The starting design was a helical minibinder of 86 residues, modelled against the purine-binding chemotaxis protein CheW from a Clostridia bacterium.

Target sequence: MLKLIEVAKGGLFMVEYQFIVFSLNAEEFGLPVGTVREIVQPQKIVKLPQSSELIEGVISLRKEVIPVIDLKKRFYGITTENLETNRIIIVGLDGWLVGILVDDVSEVVSLQAKNIASLPPFVQQVVTGCGLQGIGKLKERIVILLDLAQAFSGAEKNLLQEVVN

Starting design: MEEIFALLGRAVVRLGDIRLLMRYLRAYLRMREDPEPFREALRQAGSREDLIRRFSEEIFRGADPGEDPEERARALYRAALEVLRQ

Predicted complex (target, then binder):
Amino acid sequence: MLKLIEVAKGGLFMVEYQFIVFSLNAEEFGLPVGTVREIVQPQKIVKLPQSSELIEGVISLRKEVIPVIDLKKRFYGITTENLETNRIIIVGLDGWLVGILVDDVSEVVSLQAKNIASLPPFVQQVVTGCGLQGIGKLKERIVILLDLAQAFSGAEKNLLQEVVN
Amino acid sequence: MEEIFALLGRAVVRLGDIRLLMRYLRAYLRMREDPEPFREALRQAGSREDLIRRFSEEIFRGADPGEDPEERARALYRAALEVLRQ
Repeated sequence: MLKLIEVAKGGLFMVEYQFIVFSLNAEEFGLPVGTVREIVQPQKIVKLPQSSELIEGVISLRKEVIPVIDLKKRFYGITTENLETNRIIIVGLDGWLVGILVDDVSEVVSLQAKNIASLPPFVQQVVTGCGLQGIGKLKERIVILLDLAQAFSGAEKNLLQEVVN
Repeated sequence: MEEIFALLGRAVVRLGDIRLLMRYLRAYLRMREDPEPFREALRQAGSREDLIRRFSEEIFRGADPGEDPEERARALYRAALEVLRQ
């Protein structure tokens, strides 16, 4: 669900949606700012024996164990290789945390509703399983807007929650 | 044009390949920005099957690293023909 942010500009209030922009395989994606708890530098991800293919591993952050998912691997089948430029975005999902390993985090953008394209039903049906909310248009750039709560099945969410403990 | 994209979308879902879903989305976005390559495919196709083949090839225009676009396009085309037969 996109979070509305009211912004005063020139004596008028405008409704804008704010997203943190990150990259996977040279494509730009956006996460609603309200879902992001923090963005951390690359850390050693501790691999779990016999873990699901979904979970890259875990990190420890201020005494919390956080499962980490490699979205590039999920979306493109490509293992993330550049650890120095990588970031881990810590996202809050219904009271628990997940880390998302990404290629880079570039900026925060504000989009008005007119810059967020909805997809026709025949396209939306295809991309529902990826958690796609819509497409943001920034000048000459396309940003794929994600809702991570919708990107995971119930079974996948259970696996992620089991690791937290 | 939308009918063919809808058919290809069903084939993409059947294949269950998230990477292919991303390809399909990018092709749809290209079509919205510049539909001429797809319009040309409509003008040149000699049959519905030929149109499906041409759209499948256009979906894979522009290679990703490690991808064989001709092989991927043929796989999508074959899956779309199976969807058409149901």

The binder sat on the target through its first two helices. In helix 1, Glu2 and Ala6 lay against the target's Phe122, and Val13 against its Val126. Helix 2 covered a largely hydrophobic stretch, from Ile18 and Arg19 beside the target's Arg74, Phe75 and Tyr76 to Tyr28 beside its Pro120, Phe122 and Val123. The binder's Glu33 formed a salt bridge with the target's Lys137.

All structures and binding changes described here were computed, and none was measured. Each variant was compared with the working design, meaning the best one so far, and mutations always refer to the binder.

The first variant had isoleucine in place of Leu25 and glutamine in place of Leu29, and was classed as affinity-reducing in the prediction. Leu25 had rested against the target's Leu119, Leu132 and Ile135, and Leu29 against Ile135. The variant could not be placed on the target with confidence. A differently branched side chain and a polar amide may have suited this greasy patch poorly, though their effects could not be separated.

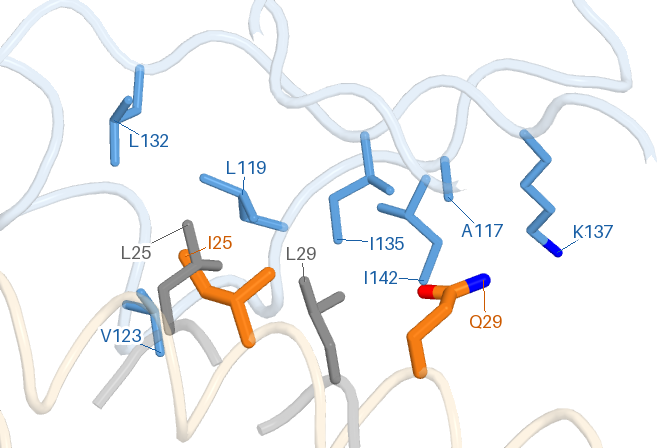
Isoleucine in place of Leu25 and glutamine in place of Leu29, near the target's Leu119, Leu132 and Ile135, with old side chains gray, new ones orange and target residues blue. The close-ups each come from a single predicted structure, whose polar contacts are dashed; only those that persist from model to model count as bonds in the text.

With glutamate in place of Arg78, the binder was predicted to bind tighter. Neither side chain at this helix 5 position kept in contact with the target. Elsewhere, the binder's Val13 reached the target's Gln125 and its Met22 reached Cys130, while its Tyr24 left Val123. The charge reversal presumably acted indirectly, and Glu78 became part of the working design.

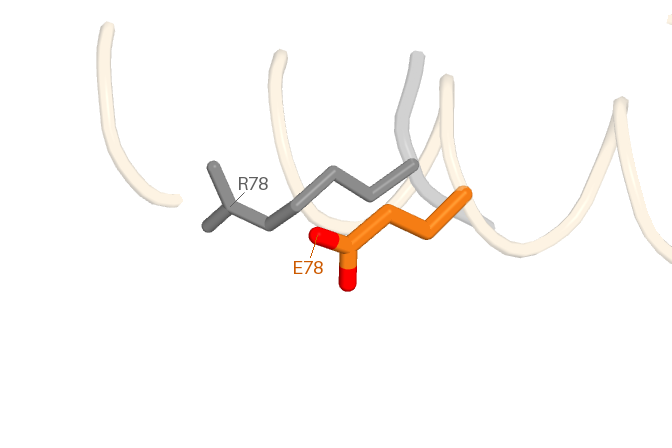
Glutamate in place of Arg78, with no target residue near enough to draw.

For arginine in place of Glu33, the predicted affinity was essentially unaltered. The starting salt bridge was no longer steady in the working design, and arginine found no lasting partner either, which may explain why the charge mattered little. The binder's Met22 lost touch with the target's Phe29, and Glu33 was kept.

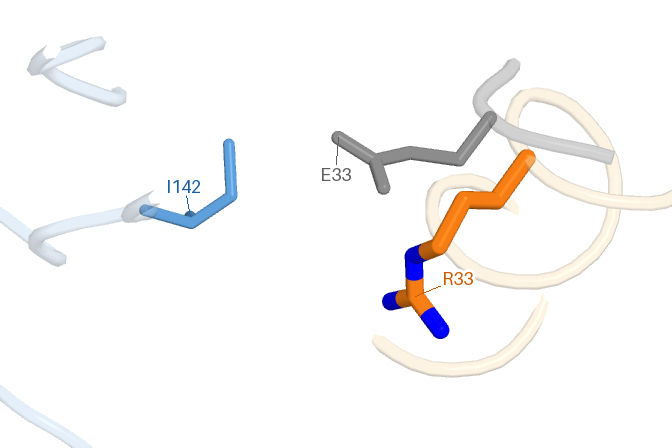
Arginine in place of Glu33, near the target's Ile142.

Phenylalanine in place of Tyr28 meant worse predicted binding. The ring still met the target's Pro120, Phe122 and Val123, and added Leu119. Further along, the binder's Val12 gained the target's Val126, but Val13 lost Gln125 and Leu21 lost Gly129. The tyrosine hydroxyl had shown no hydrogen bond to the target, so removing it may instead have changed how the binder was seated.

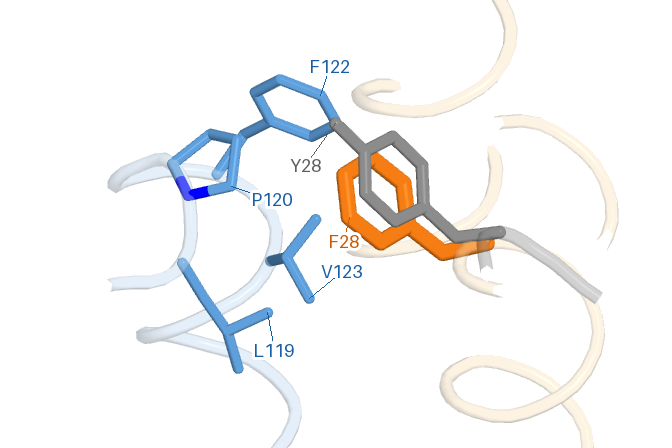
Phenylalanine in place of Tyr28, beside the target's Leu119, Pro120, Phe122 and Val123.

Glutamate in place of the binder's Arg74 shifted predicted binding unfavorably. This helix 5 position had no lasting contact with the target before or after. The binder's Tyr24 regained the target's Val123 and its Leu21 lost Gly129, which hardly explained the result. The same charge reversal had helped at position 78, so overall charge alone was a poor guide.

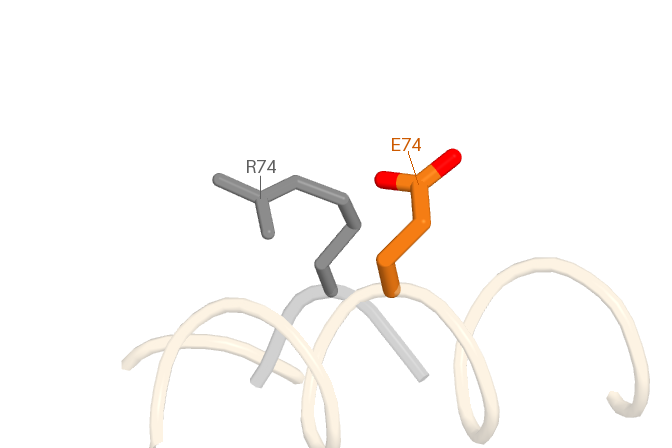
Glutamate in place of the binder's Arg74, with no target residue within drawing range.

The variant with isoleucine in place of Ala6 fell into the affinity-reducing class of predictions. Both side chains touched the target's Phe122, but with isoleucine the neighboring binder residue Phe5 no longer did. The binder also lost contact with the target's Gln125 and Gly129, despite gains at Val123 and Leu132. The bulkier side chain probably crowded a spot where alanine fitted well.

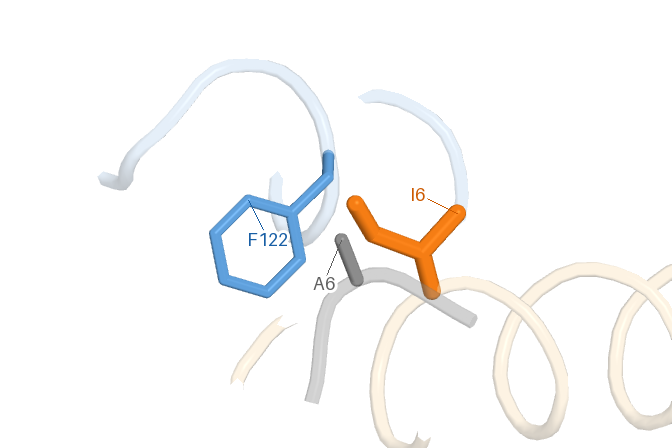
Isoleucine in place of Ala6, next to the target's Phe122.

With arginine in place of Leu21 and glutamate in place of Ala75, the binder was expected to bind much tighter. Leu21 had lain against the target's Val126, Gly129 and Cys130. Arg21 stayed against Val126 and Cys130 and added a hydrogen bond to the Val126 backbone, while binder position 75 remained out of steady contact. The binder's Arg19 also bonded to the backbone of the target's Tyr76, and its Val12 and Tyr24 picked up Val126 and Val123, although Val13 left Gln125.

Arginine can lay its hydrocarbon stem along a nonpolar surface while its tip donates a hydrogen bond to a backbone carbonyl. That made Arg21 a plausible source of the gain, but neither mutation was tested alone. Both were carried into the working design.

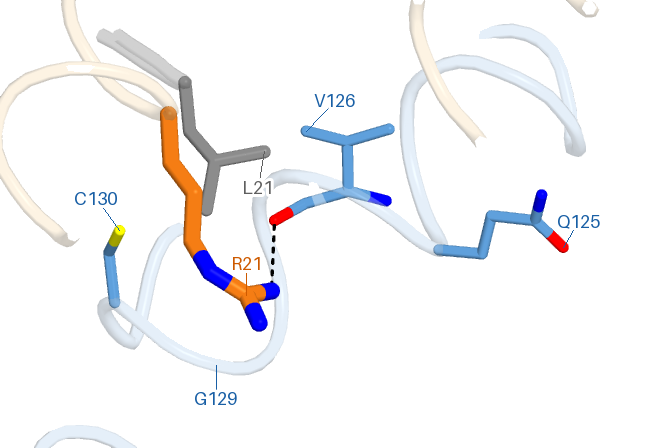
Arginine in place of Leu21, among the target's Gln125, Val126, Gly129 and Cys130.

Predicted affinity was about the same with tyrosine in place of Arg26. Like arginine, tyrosine lay against the target's Glu27 and Tyr76, and it also reached Ile144 and hydrogen-bonded to Tyr76. However, the binder's Arg19 lost its backbone bond, Leu25 lost the target's Ile144, and Pro65 lost its Ile78. The gains and losses seemed to cancel, and Arg26 stayed.

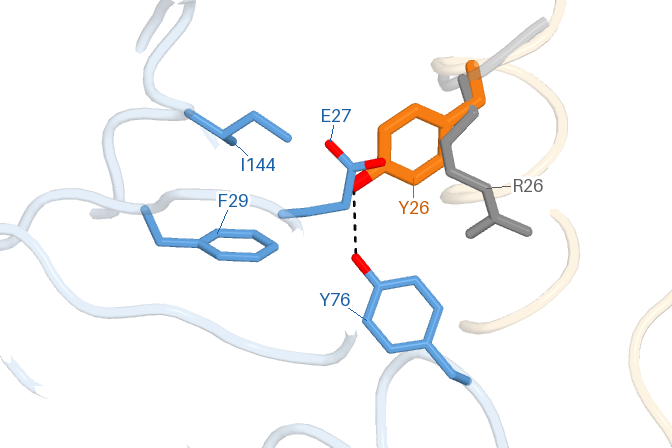
Tyrosine in place of Arg26, near the target's Glu27, Phe29, Tyr76 and Ile144.

For serine in place of Arg19 together with histidine in place of Arg21, the forecast was worse binding. His21 preserved the bond to the target's Val126 backbone and the contacts with Val126 and Cys130. Ser19 still touched the target's Tyr76 but lost the backbone bond and Gly77. The shorter reach of serine was the visible change, though histidine may also have been an imperfect substitute.

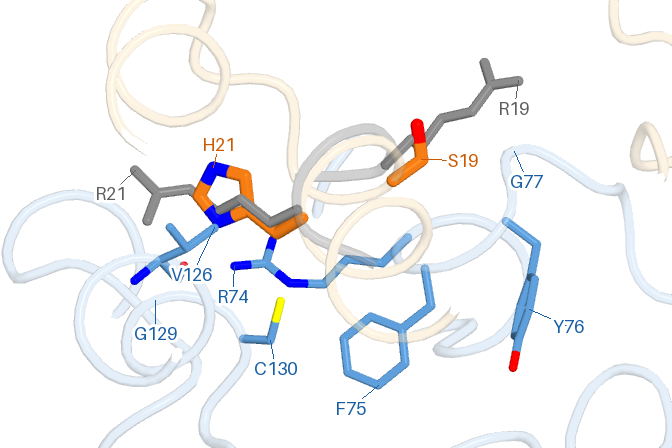
Serine in place of Arg19 and histidine in place of Arg21, near the target's Tyr76, Gly77, Val126 and Cys130.

Putting tryptophan in place of Val12 shifted modelled binding sharply for the worse. Valine had touched the target's Val126, whereas the much larger indole found no stable contact. Helix 2 suffered too: Ile18 left the target's Phe75, Arg19 lost its bond to Tyr76, and Leu25 left Val127. Such scattered losses suggested that the extra bulk disturbed the fit of both helices.

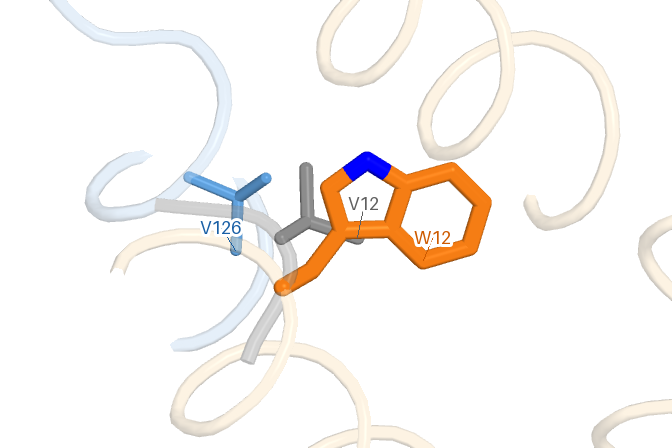
Tryptophan in place of Val12, near the target's Val126.

Valine in place of Ile18 combined with tryptophan in place of Tyr28 was predicted to be affinity-neutral. Val18 kept the contacts with the target's Arg74, Phe75 and Cys130, and Trp28 those with Pro120, Phe122 and Val123, although the binder's Leu25 slipped off Val127. Each mutation preserved the character of its position, branched aliphatic or large aromatic, which probably explained the tolerance. Neither was adopted.

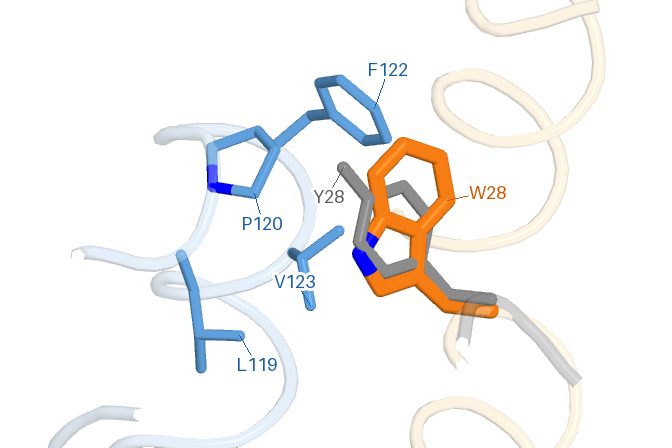
Tryptophan in place of Tyr28, beside the target's Leu119, Pro120, Phe122 and Val123.

With alanine in place of Arg19 and valine in place of Tyr28, the binder was predicted to bind far more loosely. No reliable binding arrangement emerged. Arg19 had held the target's Tyr76 and Gly77, and Tyr28 had covered the patch around its Phe122. Shortening both probably removed support at opposite ends of the helix 2 contact surface, in unknown shares.

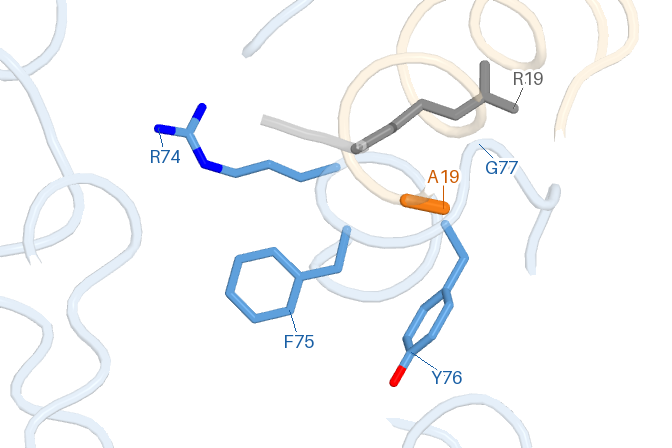
Alanine in place of Arg19, with the variant laid onto the working design's pose, near the target's Arg74, Phe75, Tyr76 and Gly77.

Glutamine in place of Glu2 left the computed affinity about unaltered. The amide, similar in size and shape to the acid, touched the target's Phe122 just as before. The negative charge appeared to add little there, and the working design did not change.

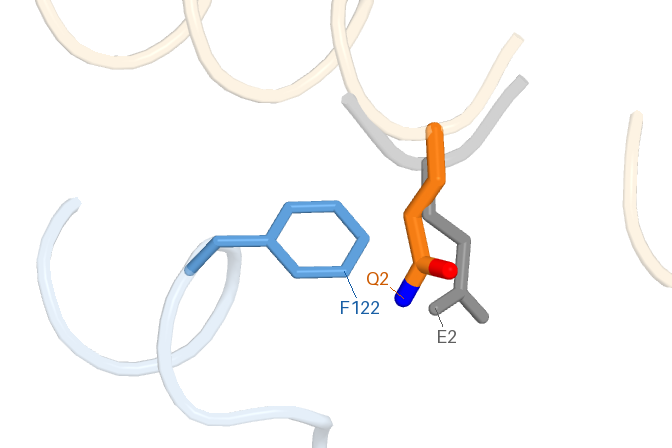
Glutamine in place of Glu2, beside the target's Phe122.

For tryptophan in place of Glu2, the prediction again came to no real change. The indole met the target's Phe122, but the binder's Tyr28 lost its contact with that ring. Position 2, at the very start of the chain, seemed free to accept quite different side chains without profiting from them.

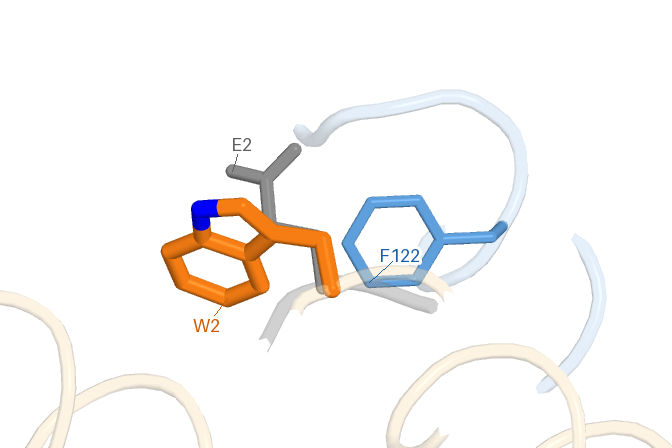
Tryptophan in place of Glu2, beside the target's Phe122.

Tryptophan in place of Tyr24 left predicted binding roughly where it was. The larger ring kept the target's Val123 and Val126 and extended to Phe122. The binder's Arg19 gained the target's Phe75 but lost its bond to Tyr76, while Val12 lost Val126 and Leu25 lost Ile144. Either aromatic apparently served to cover the valines, and Tyr24 was retained.

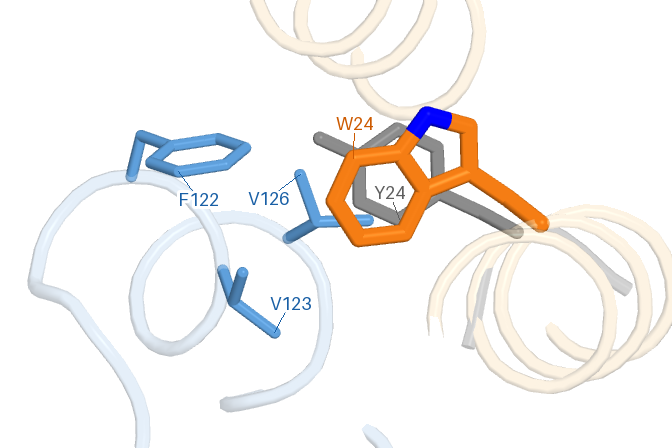
Tryptophan in place of Tyr24, against the target's Phe122, Val123 and Val126.

Leucine in place of Tyr28 was classed as strongly affinity-reducing in the model. Leucine touched the target's Leu119 and Val123 but gave up Pro120 and Phe122. New interactions elsewhere, between the binder's Arg19 and the target's Phe75 and between Arg21 and the Gln125 backbone, did not compensate. Proline and phenylalanine both pair well with flat aromatic faces, so hydrophobicity alone was probably not enough here.

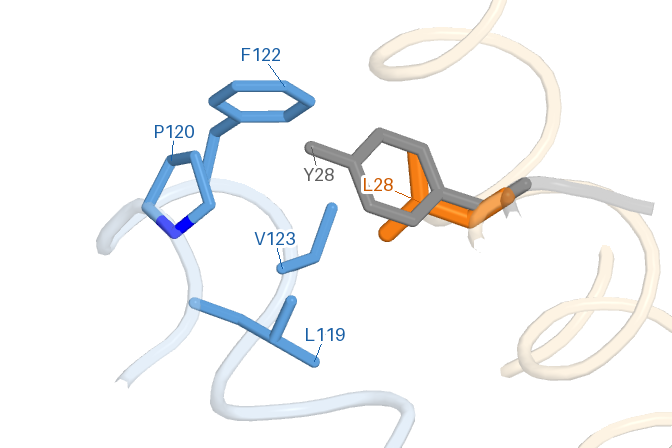
Leucine in place of Tyr28, near the target's Leu119, Pro120, Phe122 and Val123.

With glutamate in place of Gly9 and tryptophan in place of Arg21, the binder was expected to bind much more weakly. Its position on the target became uncertain. Gly9 had only grazed the target's Val126, and glutamate may have forced bulk and charge into a tight, nonpolar space. The rigid indole may also have been unable to reach the Val126 backbone as Arg21 had. Either mutation could have been responsible.

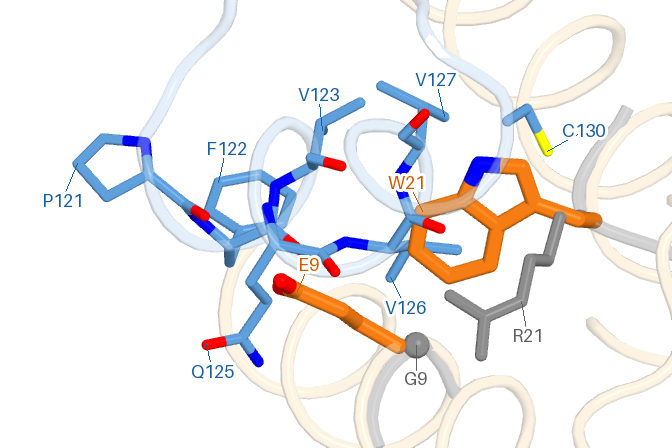
Glutamate in place of Gly9 and tryptophan in place of Arg21, laid onto the working design's pose, near the target's Phe122, Gln125, Val126 and Cys130.

For histidine in place of both Arg21 and Tyr24, predicted affinity was severely compromised. This variant also lacked a dependable pose. His21 had kept its contacts in an earlier variant, so suspicion fell on His24, a smaller, more polar ring where tyrosine had covered the target's Val123 and Val126. The combination itself could also have been the cause.

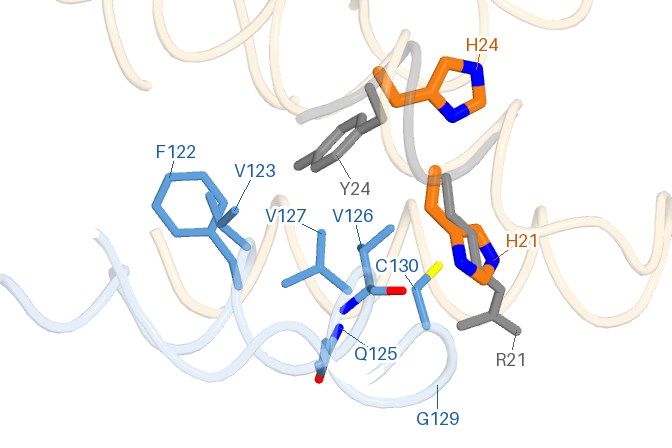
Histidine in place of both Arg21 and Tyr24, laid onto the working design's pose, near the target's Val123, Val126 and Cys130.

The best design overall carried arginine in place of Leu21, glutamate in place of Ala75 and glutamate in place of Arg78. It was predicted to bind far better than the starting design, and its interface was modelled with confidence.

Final design: MEEIFALLGRAVVRLGDIRLRMRYLRAYLRMREDPEPFREALRQAGSREDLIRRFSEEIFRGADPGEDPEERARELYEAALEVLRQ

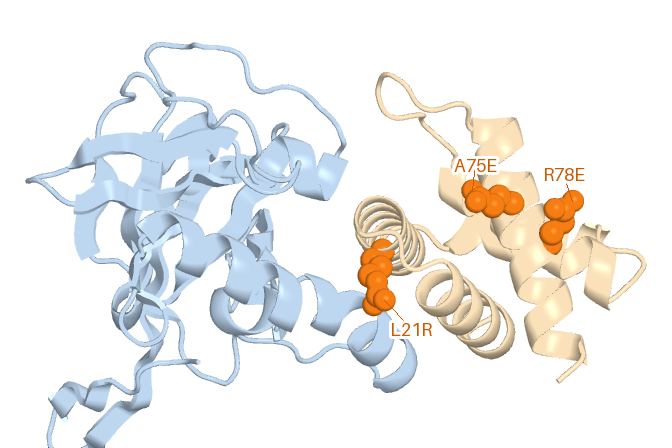
The whole final complex, with the target pale blue, the binder pale orange and the side chains that differ from the start as orange spheres.

Against this target, the predictions favored a hydrophobic face on helix 2 with long hydrogen-bond donors beside it. The binder's Met22, Leu25 and Leu29 covered the patch formed by the target's Phe29, Leu119, Leu132 and Ile135, and Ile18 lay against its Phe75 and Cys130. Large aromatics suited binder position 24, over the target's Val123 and Val126, and position 28, over its Pro120 and Phe122. Tyrosine or tryptophan served at both, whereas at 28 phenylalanine fell short and leucine did far worse. Arginines at binder positions 19 and 21 reached the target's backbone at Tyr76 and Val126, although the bond from Arg19 was sometimes lost at no net cost.

On helix 1, the predictions favored keeping Ala6 and Val12 small, and perhaps Gly9 too. Binder positions 2, 26 and 33 tolerated the changes tried, and charges away from the interface had to be judged site by site. The things to avoid were extra bulk where helix 1 meets the target's Val126 and Phe122, loss of the ring at binder position 28 and, on the weaker evidence of paired mutations, short side chains at 19 or more polar ones at 24 and 29.